The edge of a β-strand offers backbone groups that need hydrogen-bond partners, while the nonpolar side chains around it need cover from water. A binder must meet both demands at once and accommodate the charges nearby. This site on a bacterial 4-hydroxybenzoyl-CoA thioesterase poses that problem, with a strand edge lying beside a helix.

Target sequence: MTRPAYVHRHRVPFEETNLTGNVYFAHYVRWQGHCRESFLAEHAPQTVAALDDGLALVTVACGMEYLRECRALDDIDIHMSLRHVAGSRVTMDFAYWRAAPGPRELVARGHQTIACMRRDGDRMEPEPVPLELRAALEPYQPVAAVR

Starting binder, a 74-residue minibinder: SLQDRLDQSLDILEEYADAQALAPGSAIEFELRFHDPDDGYLNILDARVVFTRLPDGSFRVDIREPFSSYPLPN

The two are predicted to dock like this:
């Protein structure tokens, strides 16, 4: 454990694997979304309610670095931390740890940038990150590394 | 190959992109980096895939950066 993080566990189902038994690379991106949704439900419920009232959390970028393969029935701990909040944007970092089977092992890293938007008819306008969401993410911001 | 595996994942990435609230003209970018630290290969394969929402609701898919599986034939 190397930095403060919100942890989401995912057990890999068979449907996420290809014919050779490895997880399709795209599912790691979907797991970022699942982790974010779980975080919002637990720590930012008023932000979730605001999604029904014109708020949108629009994903604008995702990054992945694939280090080791995952297989069906692997237990993956996905650690989400806050990299940066700037105006309407949030960037989160992800570390993917296979907790079982075998010794704990880092299998991937990722990041995601979302933009907080307000829907107005057919238009979407940026708006500041909701105060609830900013406060919920703050405990998960590690100290910035010195170069 | 890693290219084949990326190709297998493109439909899933498109489904993910479709689930985002992208307006026409807006895009989502995926940066995908592949390496195996135990494999001893010298090259990291990088891909940048951009899905741009078109007015008809479909996506234009742009794949940037050459793939290089290491080592390349020829």
């Amino acid at each position: 454990m190397t930095r403060p993080a919100y942890v989401h566990r995912h057990r890999v189902p068979f449907e996420e694997t290809n014919l050779t038994g490895n997880v399709y690379f795209a599912h790691y991106v979907r797991w970022q979304g699942h982790c974010r949704e779980s975080f919002l439900a637990e720590h930012a419920p008023q932000t979730v309610a605001a999604l029904d009232d014109g708020l949108a959390l629009v994903t604008v970028a995702c990054g992945m670095e694939y280090l080791r393969e995952c297989r069906a029935l692997d237990d993956i701990d996905i650690h989400m931390s806050l990299r940066h909040v700037a105006g309407s944007r949030v960037t989160m970092d992800f570390a993917y740890w296979r907790a079982a089977p075998g010794p704990r092992e880092l299998v991937a890293r990722g990041h995601q940038t979302i933009a907080c938007m307000r829907r107005d008819g057919d238009r979407m306008e940026p708006e500041p990150v909701p105060l609830e969401l900013r406060a919920a993410l703050e405990p998960y911001q590690p100290v910035a590394a010195v170069r | 190959s890693l290219q084949d595996r990326l190709d297998q994942s493109l439909d899933i990435l498109e489904e993910y992109a479709d689930a985002q609230a992208l307006a026409p003209g807006s895009a989502i970018e995926f940066e995908l980096r592949f390496h195996d630290p135990d494999d001893g290969y010298l090259n990291i394969l990088d891909a940048r895939v951009v899905f741009t929402r078109l007015p008809d609701g479909s996506f234009r898919v742009d794949i940037r950066e050459p793939f290089s599986s290491y080592p390349l034939p020829n």

The binder's first strand pairs with the target backbone from Val60 to Tyr66, and its first helix lies across the target's surface from Val23 to Arg30. Each variant carries binder substitutions and is compared with the reference, the best design so far. Structures and outcomes alike come from a prediction model, and none is measured in an assay.

## Positions 13 and 30

What happens with Leu13 to Val and Phe30 to Glu? Computed binding goes down sharply. In the reference, Leu13 touches the target's Ala26 and Val29, and Phe30 covers its Val29 and Cys62. The variant cannot be placed reliably. Shortening one side chain and charging the other probably spoils this nonpolar cluster, though their effects cannot be separated.

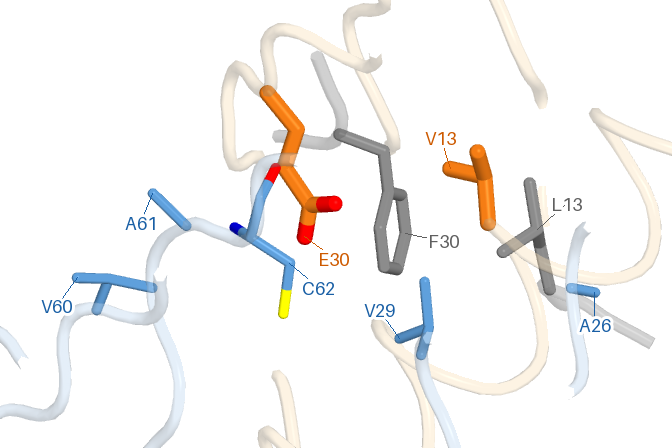
Leu13 to Val and Phe30 to Glu, overlaid on the reference pose near target Ala26, Val29 and Cys62, with old side chains gray, new ones orange and target residues blue. These views use one predicted model apiece and draw its polar contacts as dashes; the discussion ignores those that don't recur across predictions.

## Positions 9 and 12

How do Ser9 to Glu and Ile12 to Met fare? Predicted binding is improved, and this variant becomes the reference. Glu9 keeps serine's hydrogen bonds to the target backbone at Phe25 and Ala26, and now rests against Tyr24 and Phe25. Met12 meets the target's Tyr24, Ala26 and His27, as isoleucine does. Longer, flexible side chains may fit this surface better, enough to offset losses elsewhere, including binder Tyr16's hydrogen bond to target Gln112.

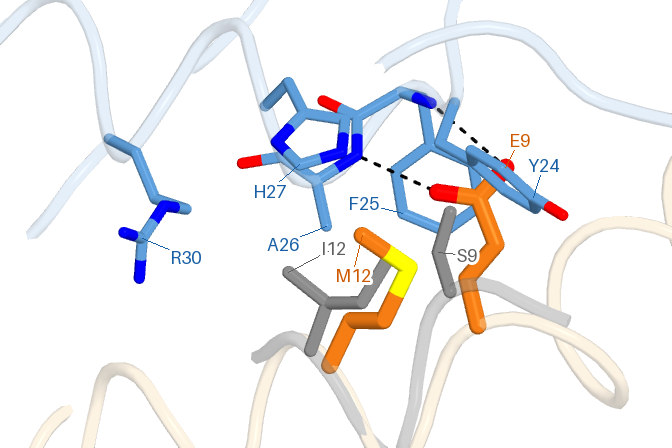
Ser9 to Glu and Ile12 to Met beside target Tyr24, Phe25, Ala26 and His27.

## Position 26

Does Ser26 to Ala make a difference? It is predicted to improve binding, and the reference takes on alanine. Neither side chain at this position in the binder's first strand keeps contact with the target, so contacts leave the gain unexplained.

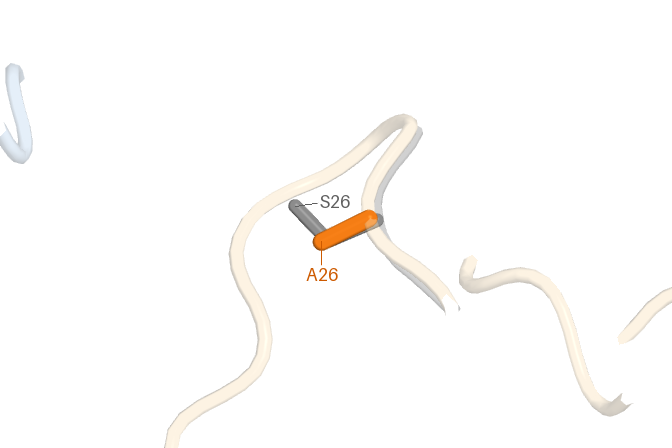
Ser26 to Ala, with no target residue close enough to draw.

## Position 28

What does Ile28 to Phe do? The variant is expected to be a much weaker binder. Isoleucine sits against the target's Thr59 and Val60. The ring reaches Ala61 and Cys62 as well, but binder Leu32 loses touch with target Met64. The added bulk may disturb how the paired strands sit, so touching more residues need not mean fitting better.

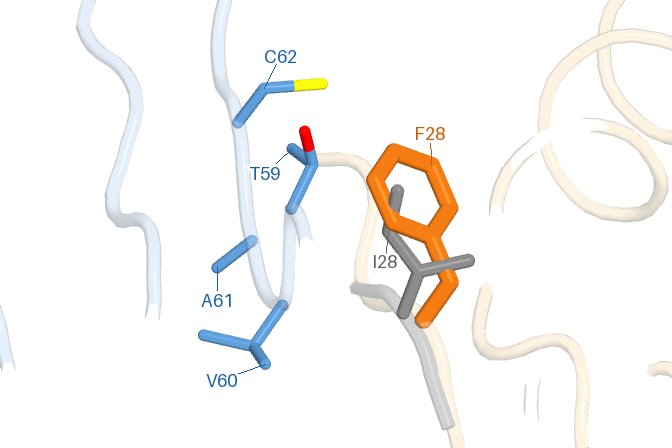
Ile28 to Phe along target Thr59, Val60, Ala61 and Cys62.

## Positions 2 and 34

What follows from Leu2 to Met with Phe34 to Lys? Predicted binding is reduced. Met2 gives up leucine's faint contact with target Phe25. Lys34 stays against the target's Tyr66 and forms a salt bridge with Glu69, but leaves Phe25. Binder Arg5 meanwhile loses both Phe25 and its own bridge to Glu69. The new ion pair seems merely to replace an old one, while nonpolar cover is lost.

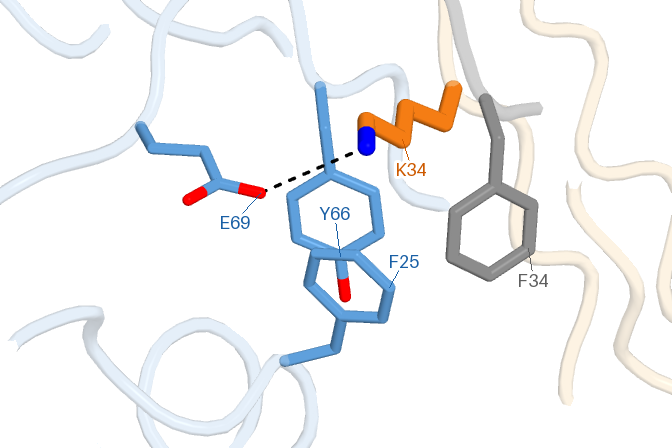
Phe34 to Lys among target Phe25, Tyr66 and Glu69.

## Positions 19 and 66

How does the design respond to Ala19 to Glu and Pro66 to Arg? Computed binding goes up greatly, and both substitutions enter the reference. Glu19, on the first helix, forms a salt bridge with target Arg30, where alanine has no lasting contact. Binder Arg5 also regains a hydrogen bond to the target's Val23 backbone. Position 66, in the third strand, has no stable contact with either side chain. The bridge is the likeliest explanation, but replacing proline could also help the fold.

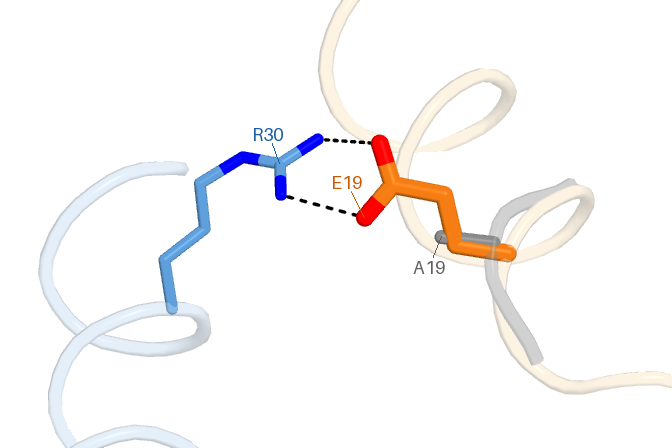
Ala19 to Glu beside target Arg30.

## Positions 29 and 34

What comes of Glu29 to Asp and Phe34 to Met? This pair is predicted to bind far worse. Asp29 keeps the backbone hydrogen bonds to the target's Val60 and Cys62 and adds contact with Ala61. Met34 still touches target Phe25 but misses Tyr66. The binder shifts, with its Leu32 leaving target Met64 and Tyr66, and its Met12 leaving target Ala26. Either substitution could be responsible.

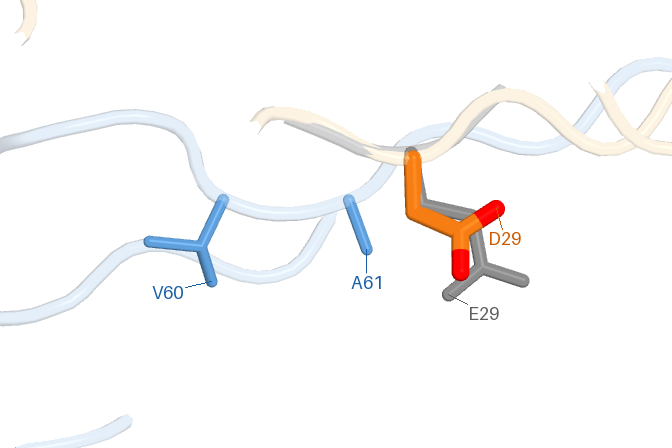
Glu29 to Asp next to target Val60 and Ala61.

## Positions 21 and 23

What is the effect of Ala21 to Gly and Ala23 to Leu? Together they are predicted to impair binding. Neither of these loop alanines holds a contact with the target, nor does Gly21. Leu23 reaches target Met124, outside the main site, while binder Leu32 loses target Tyr66. Glycine may loosen the loop, or the new contact may pull the binder slightly out of place.

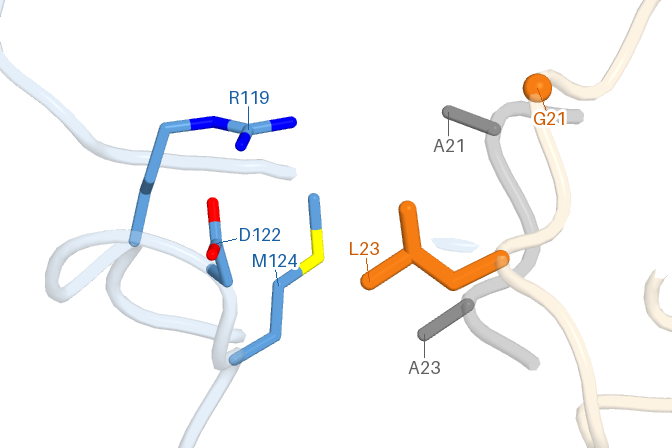
Ala21 to Gly and Ala23 to Leu near target Arg119, Asp122 and Met124.

## Position 34

How does Phe34 to Glu fare alone? Predicted binding is greatly reduced. Phenylalanine lies against the target's Phe25 and Tyr66, whereas glutamate holds on to neither. Binder Arg5 also loses its salt bridge to target Glu69. A carboxylate is probably ill-suited to this aromatic patch, especially with another negative charge close by.

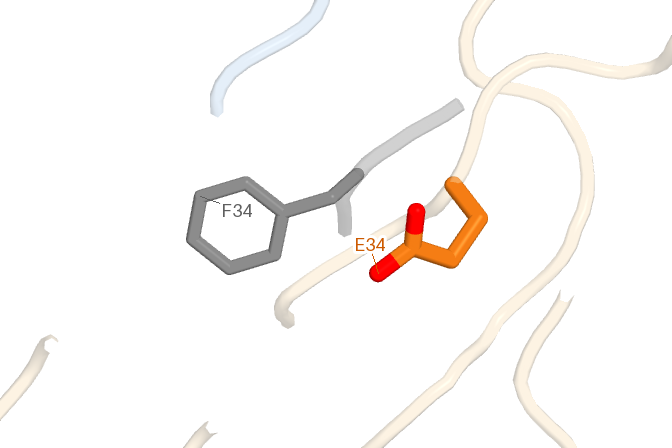
Phe34 to Glu, with the old binder overlaid on the new pose and no target residue near enough to draw.

## Position 21

And Ala21 to Val? Predicted binding is essentially unchanged, so the reference keeps alanine. Neither residue engages the target, and the loop appears to have room for a small branched side chain.

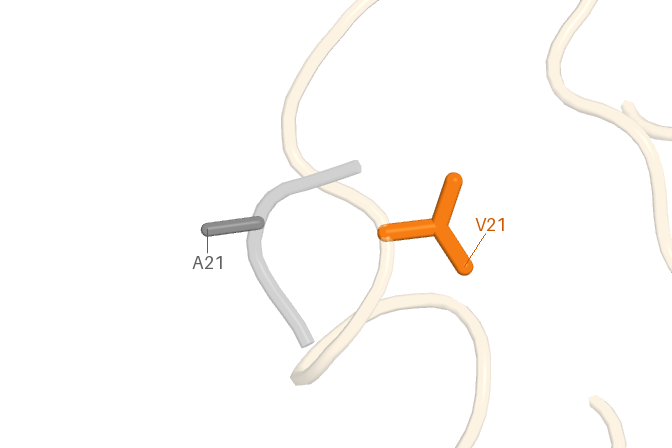
Ala21 to Val, with the old binder overlaid on the new pose and no target residue within drawing range.

## Position 33

What happens with Arg33 to Met? Computed binding goes down steeply. Arg33 makes backbone hydrogen bonds to the target's Met64 and Tyr66 and lies against Glu65, while the variant has no dependable modelled position. Methionine could offer the same backbone groups, which points to the side chain. A positive charge beside target Glu65 may matter, even without an evident salt bridge.

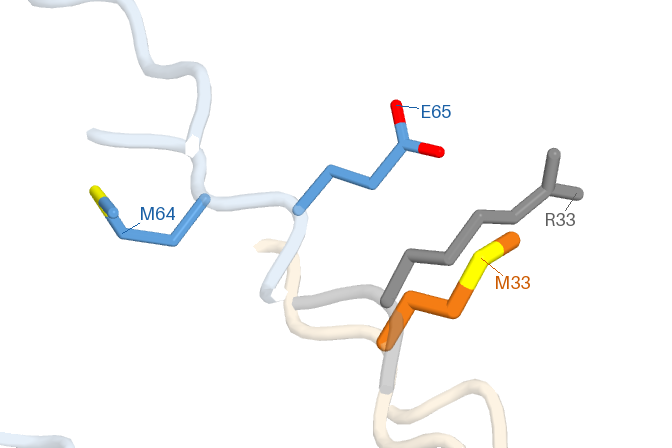
Arg33 to Met beside target Met64 and Glu65.

## Positions 16 and 20

What do Tyr16 to Leu and Gln20 to Glu bring? Computed binding stays about level, and neither is kept. Leu16 covers the target's Val29 and Arg30, as tyrosine does. Glu20 retains glutamine's contact and hydrogen bond with target Thr59 and adds a bond to its backbone, while binder Phe30 loses target Val29. An aromatic ring seems dispensable at 16, although a gain at 20 could mask a cost.

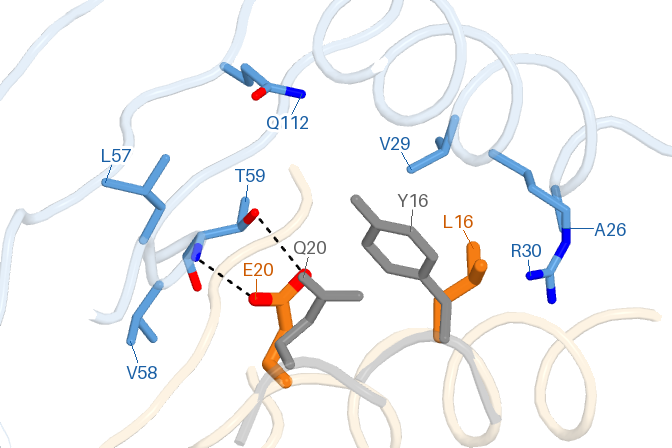
Tyr16 to Leu and Gln20 to Glu near target Val29, Arg30 and Thr59.

## Positions 6 and 9

What about Leu6 to Phe with Glu9 to Ser? Predicted binding is much the same, and the reference stands. Position 6 makes no lasting contact in either form. Ser9 only grazes the target's Phe25 and Ala26, without glutamate's hydrogen bonds or its contact with Tyr24. This hints that Met12 accounts for the earlier joint gain, but no variant tests it alone.

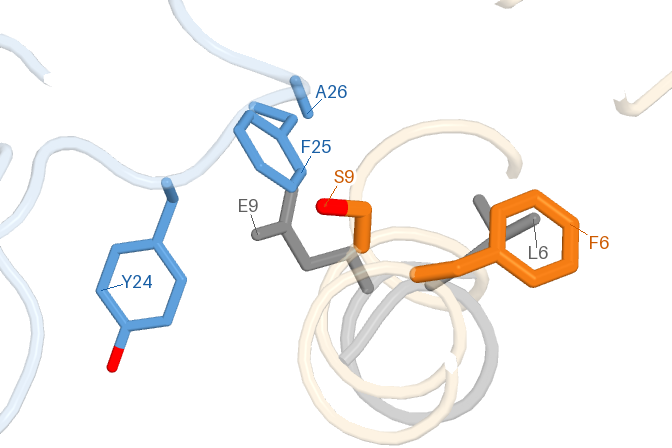
Leu6 to Phe and Glu9 to Ser near target Tyr24, Phe25 and Ala26.

## Position 16

How does Tyr16 to Gln compare? A far weaker binder is expected. Tyrosine's contacts with the target's Val29 and Arg30 give way to an uncertain placement of the whole binder. Since leucine is tolerated here, at least alongside Glu20, the position probably needs nonpolar bulk that a polar amide cannot supply.

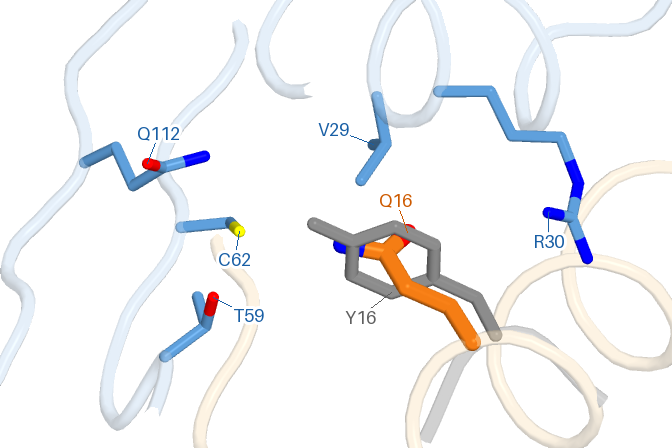
Tyr16 to Gln, overlaid on the reference pose near target Val29, Arg30 and Gln112.

## Position 34 again

What does Phe34 to Leu do? It is predicted to impair binding severely. Without the ring against the target's Phe25 and Tyr66, the model finds no convincing arrangement. Leucine is nonpolar too, so hydrophobicity alone seems insufficient. Every variant replacing Phe34 fares worse, consistent with a need for a broad, flat aromatic side chain.

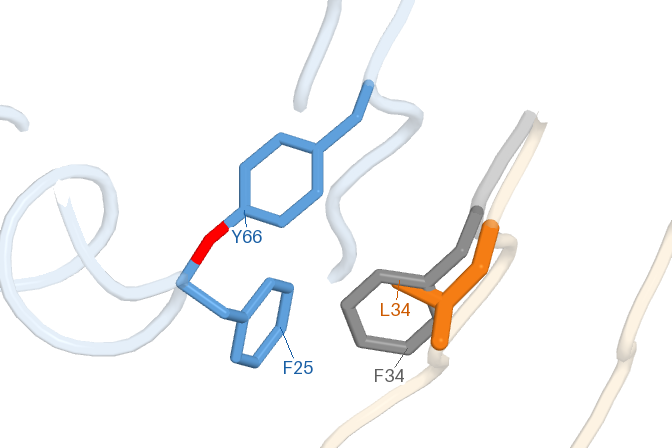
Phe34 to Leu beside target Phe25 and Tyr66.

## Position 32

How does Leu32 to Met turn out? Computed binding goes down. Leucine nestles against the target's Met64 and Tyr66, whereas methionine merely brushes Met64. The two side chains are similar in size, so leucine's branched shape probably fills this space better.

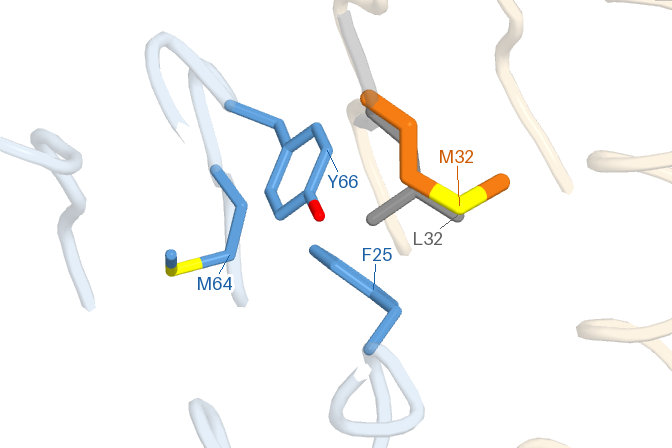
Leu32 to Met among target Phe25, Met64 and Tyr66.

## Positions 13 and 30 again

What results from Leu13 to Arg and Phe30 to His? The variant is predicted to bind much worse. In the reference, Leu13 touches target Ala26 and Phe30 touches target Val29 and Cys62, but the variant yields no trustworthy complex. Histidine preserves a ring, yet both replacements bring polar groups into a nonpolar cluster. That is a plausible cause, though neither can be singled out.

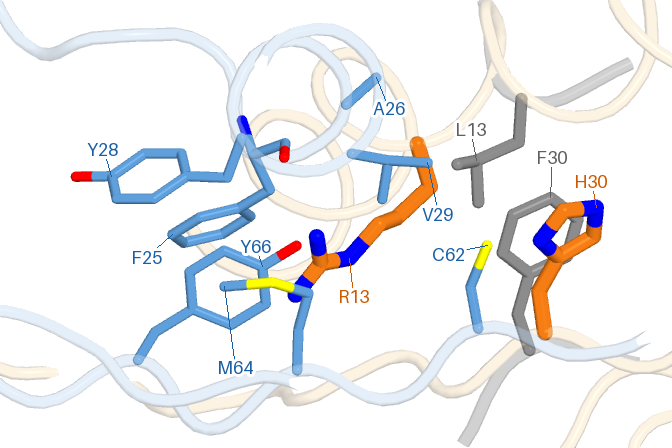
Leu13 to Arg and Phe30 to His, overlaid on the reference pose near target Ala26, Val29 and Cys62.

## Position 2

What is the outcome of Leu2 to Phe? Predicted binding is reduced. Leucine, at the start of the first helix, touches target Phe25. Phenylalanine does not keep that contact, and binder Leu32 loses target Met64. As with methionine here, the replacement seems to fit less well against the target's ring.

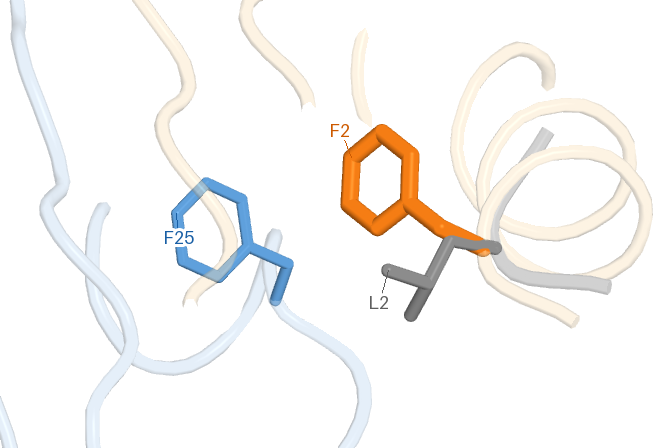
Leu2 to Phe near target Phe25.

## What the target asks of a binder

The best design carries Ser9 to Glu, Ile12 to Met, Ala19 to Glu, Ser26 to Ala and Pro66 to Arg. It is predicted to bind far better than the starting binder, with a confidently modelled interface.

Final binder: SLQDRLDQELDMLEEYADEQALAPGAAIEFELRFHDPDDGYLNILDARVVFTRLPDGSFRVDIRERFSSYPLPN

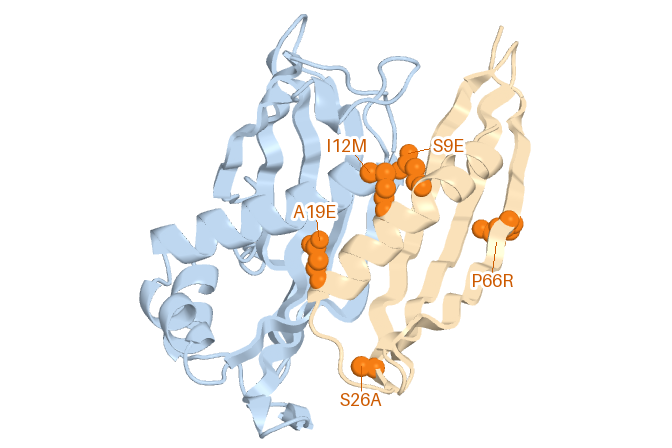
The final complex, with the target pale blue, the binder pale orange and side chains that differ from the start as orange spheres.

The predictions favor a binder strand whose positions 29, 31, 33 and 35 pair with the target backbone from Val60 to Tyr66. Between them, they favor closely fitted nonpolar side chains: Ile28 on the target's Thr59 and Val60, Phe30 on its Val29 and Cys62, Leu32 on its Met64 and Tyr66, and Phe34 on its Phe25 and Tyr66.

On the binder helix, they favor Leu2 against target Phe25, Met12 and Leu13 around target Ala26, and nonpolar bulk at 16 over target Val29 and Arg30. Complementary charges border this core, with binder Arg5 at target Glu69, binder Arg33 beside target Glu65, and binder Glu19 at target Arg30. The evidence for Met12, Leu13, Glu19 and Phe30 comes only from paired substitutions, and Arg5 is never varied. Binder positions 6, 9 and 21 appear more forgiving.

The predictions disfavor polar groups in the nonpolar core, a bulky ring at binder position 2 or 28, and loss of the charge at 33 or the ring at 34. They also warn against new contacts that come at the expense of Leu32's fit or the existing salt bridge to target Glu69.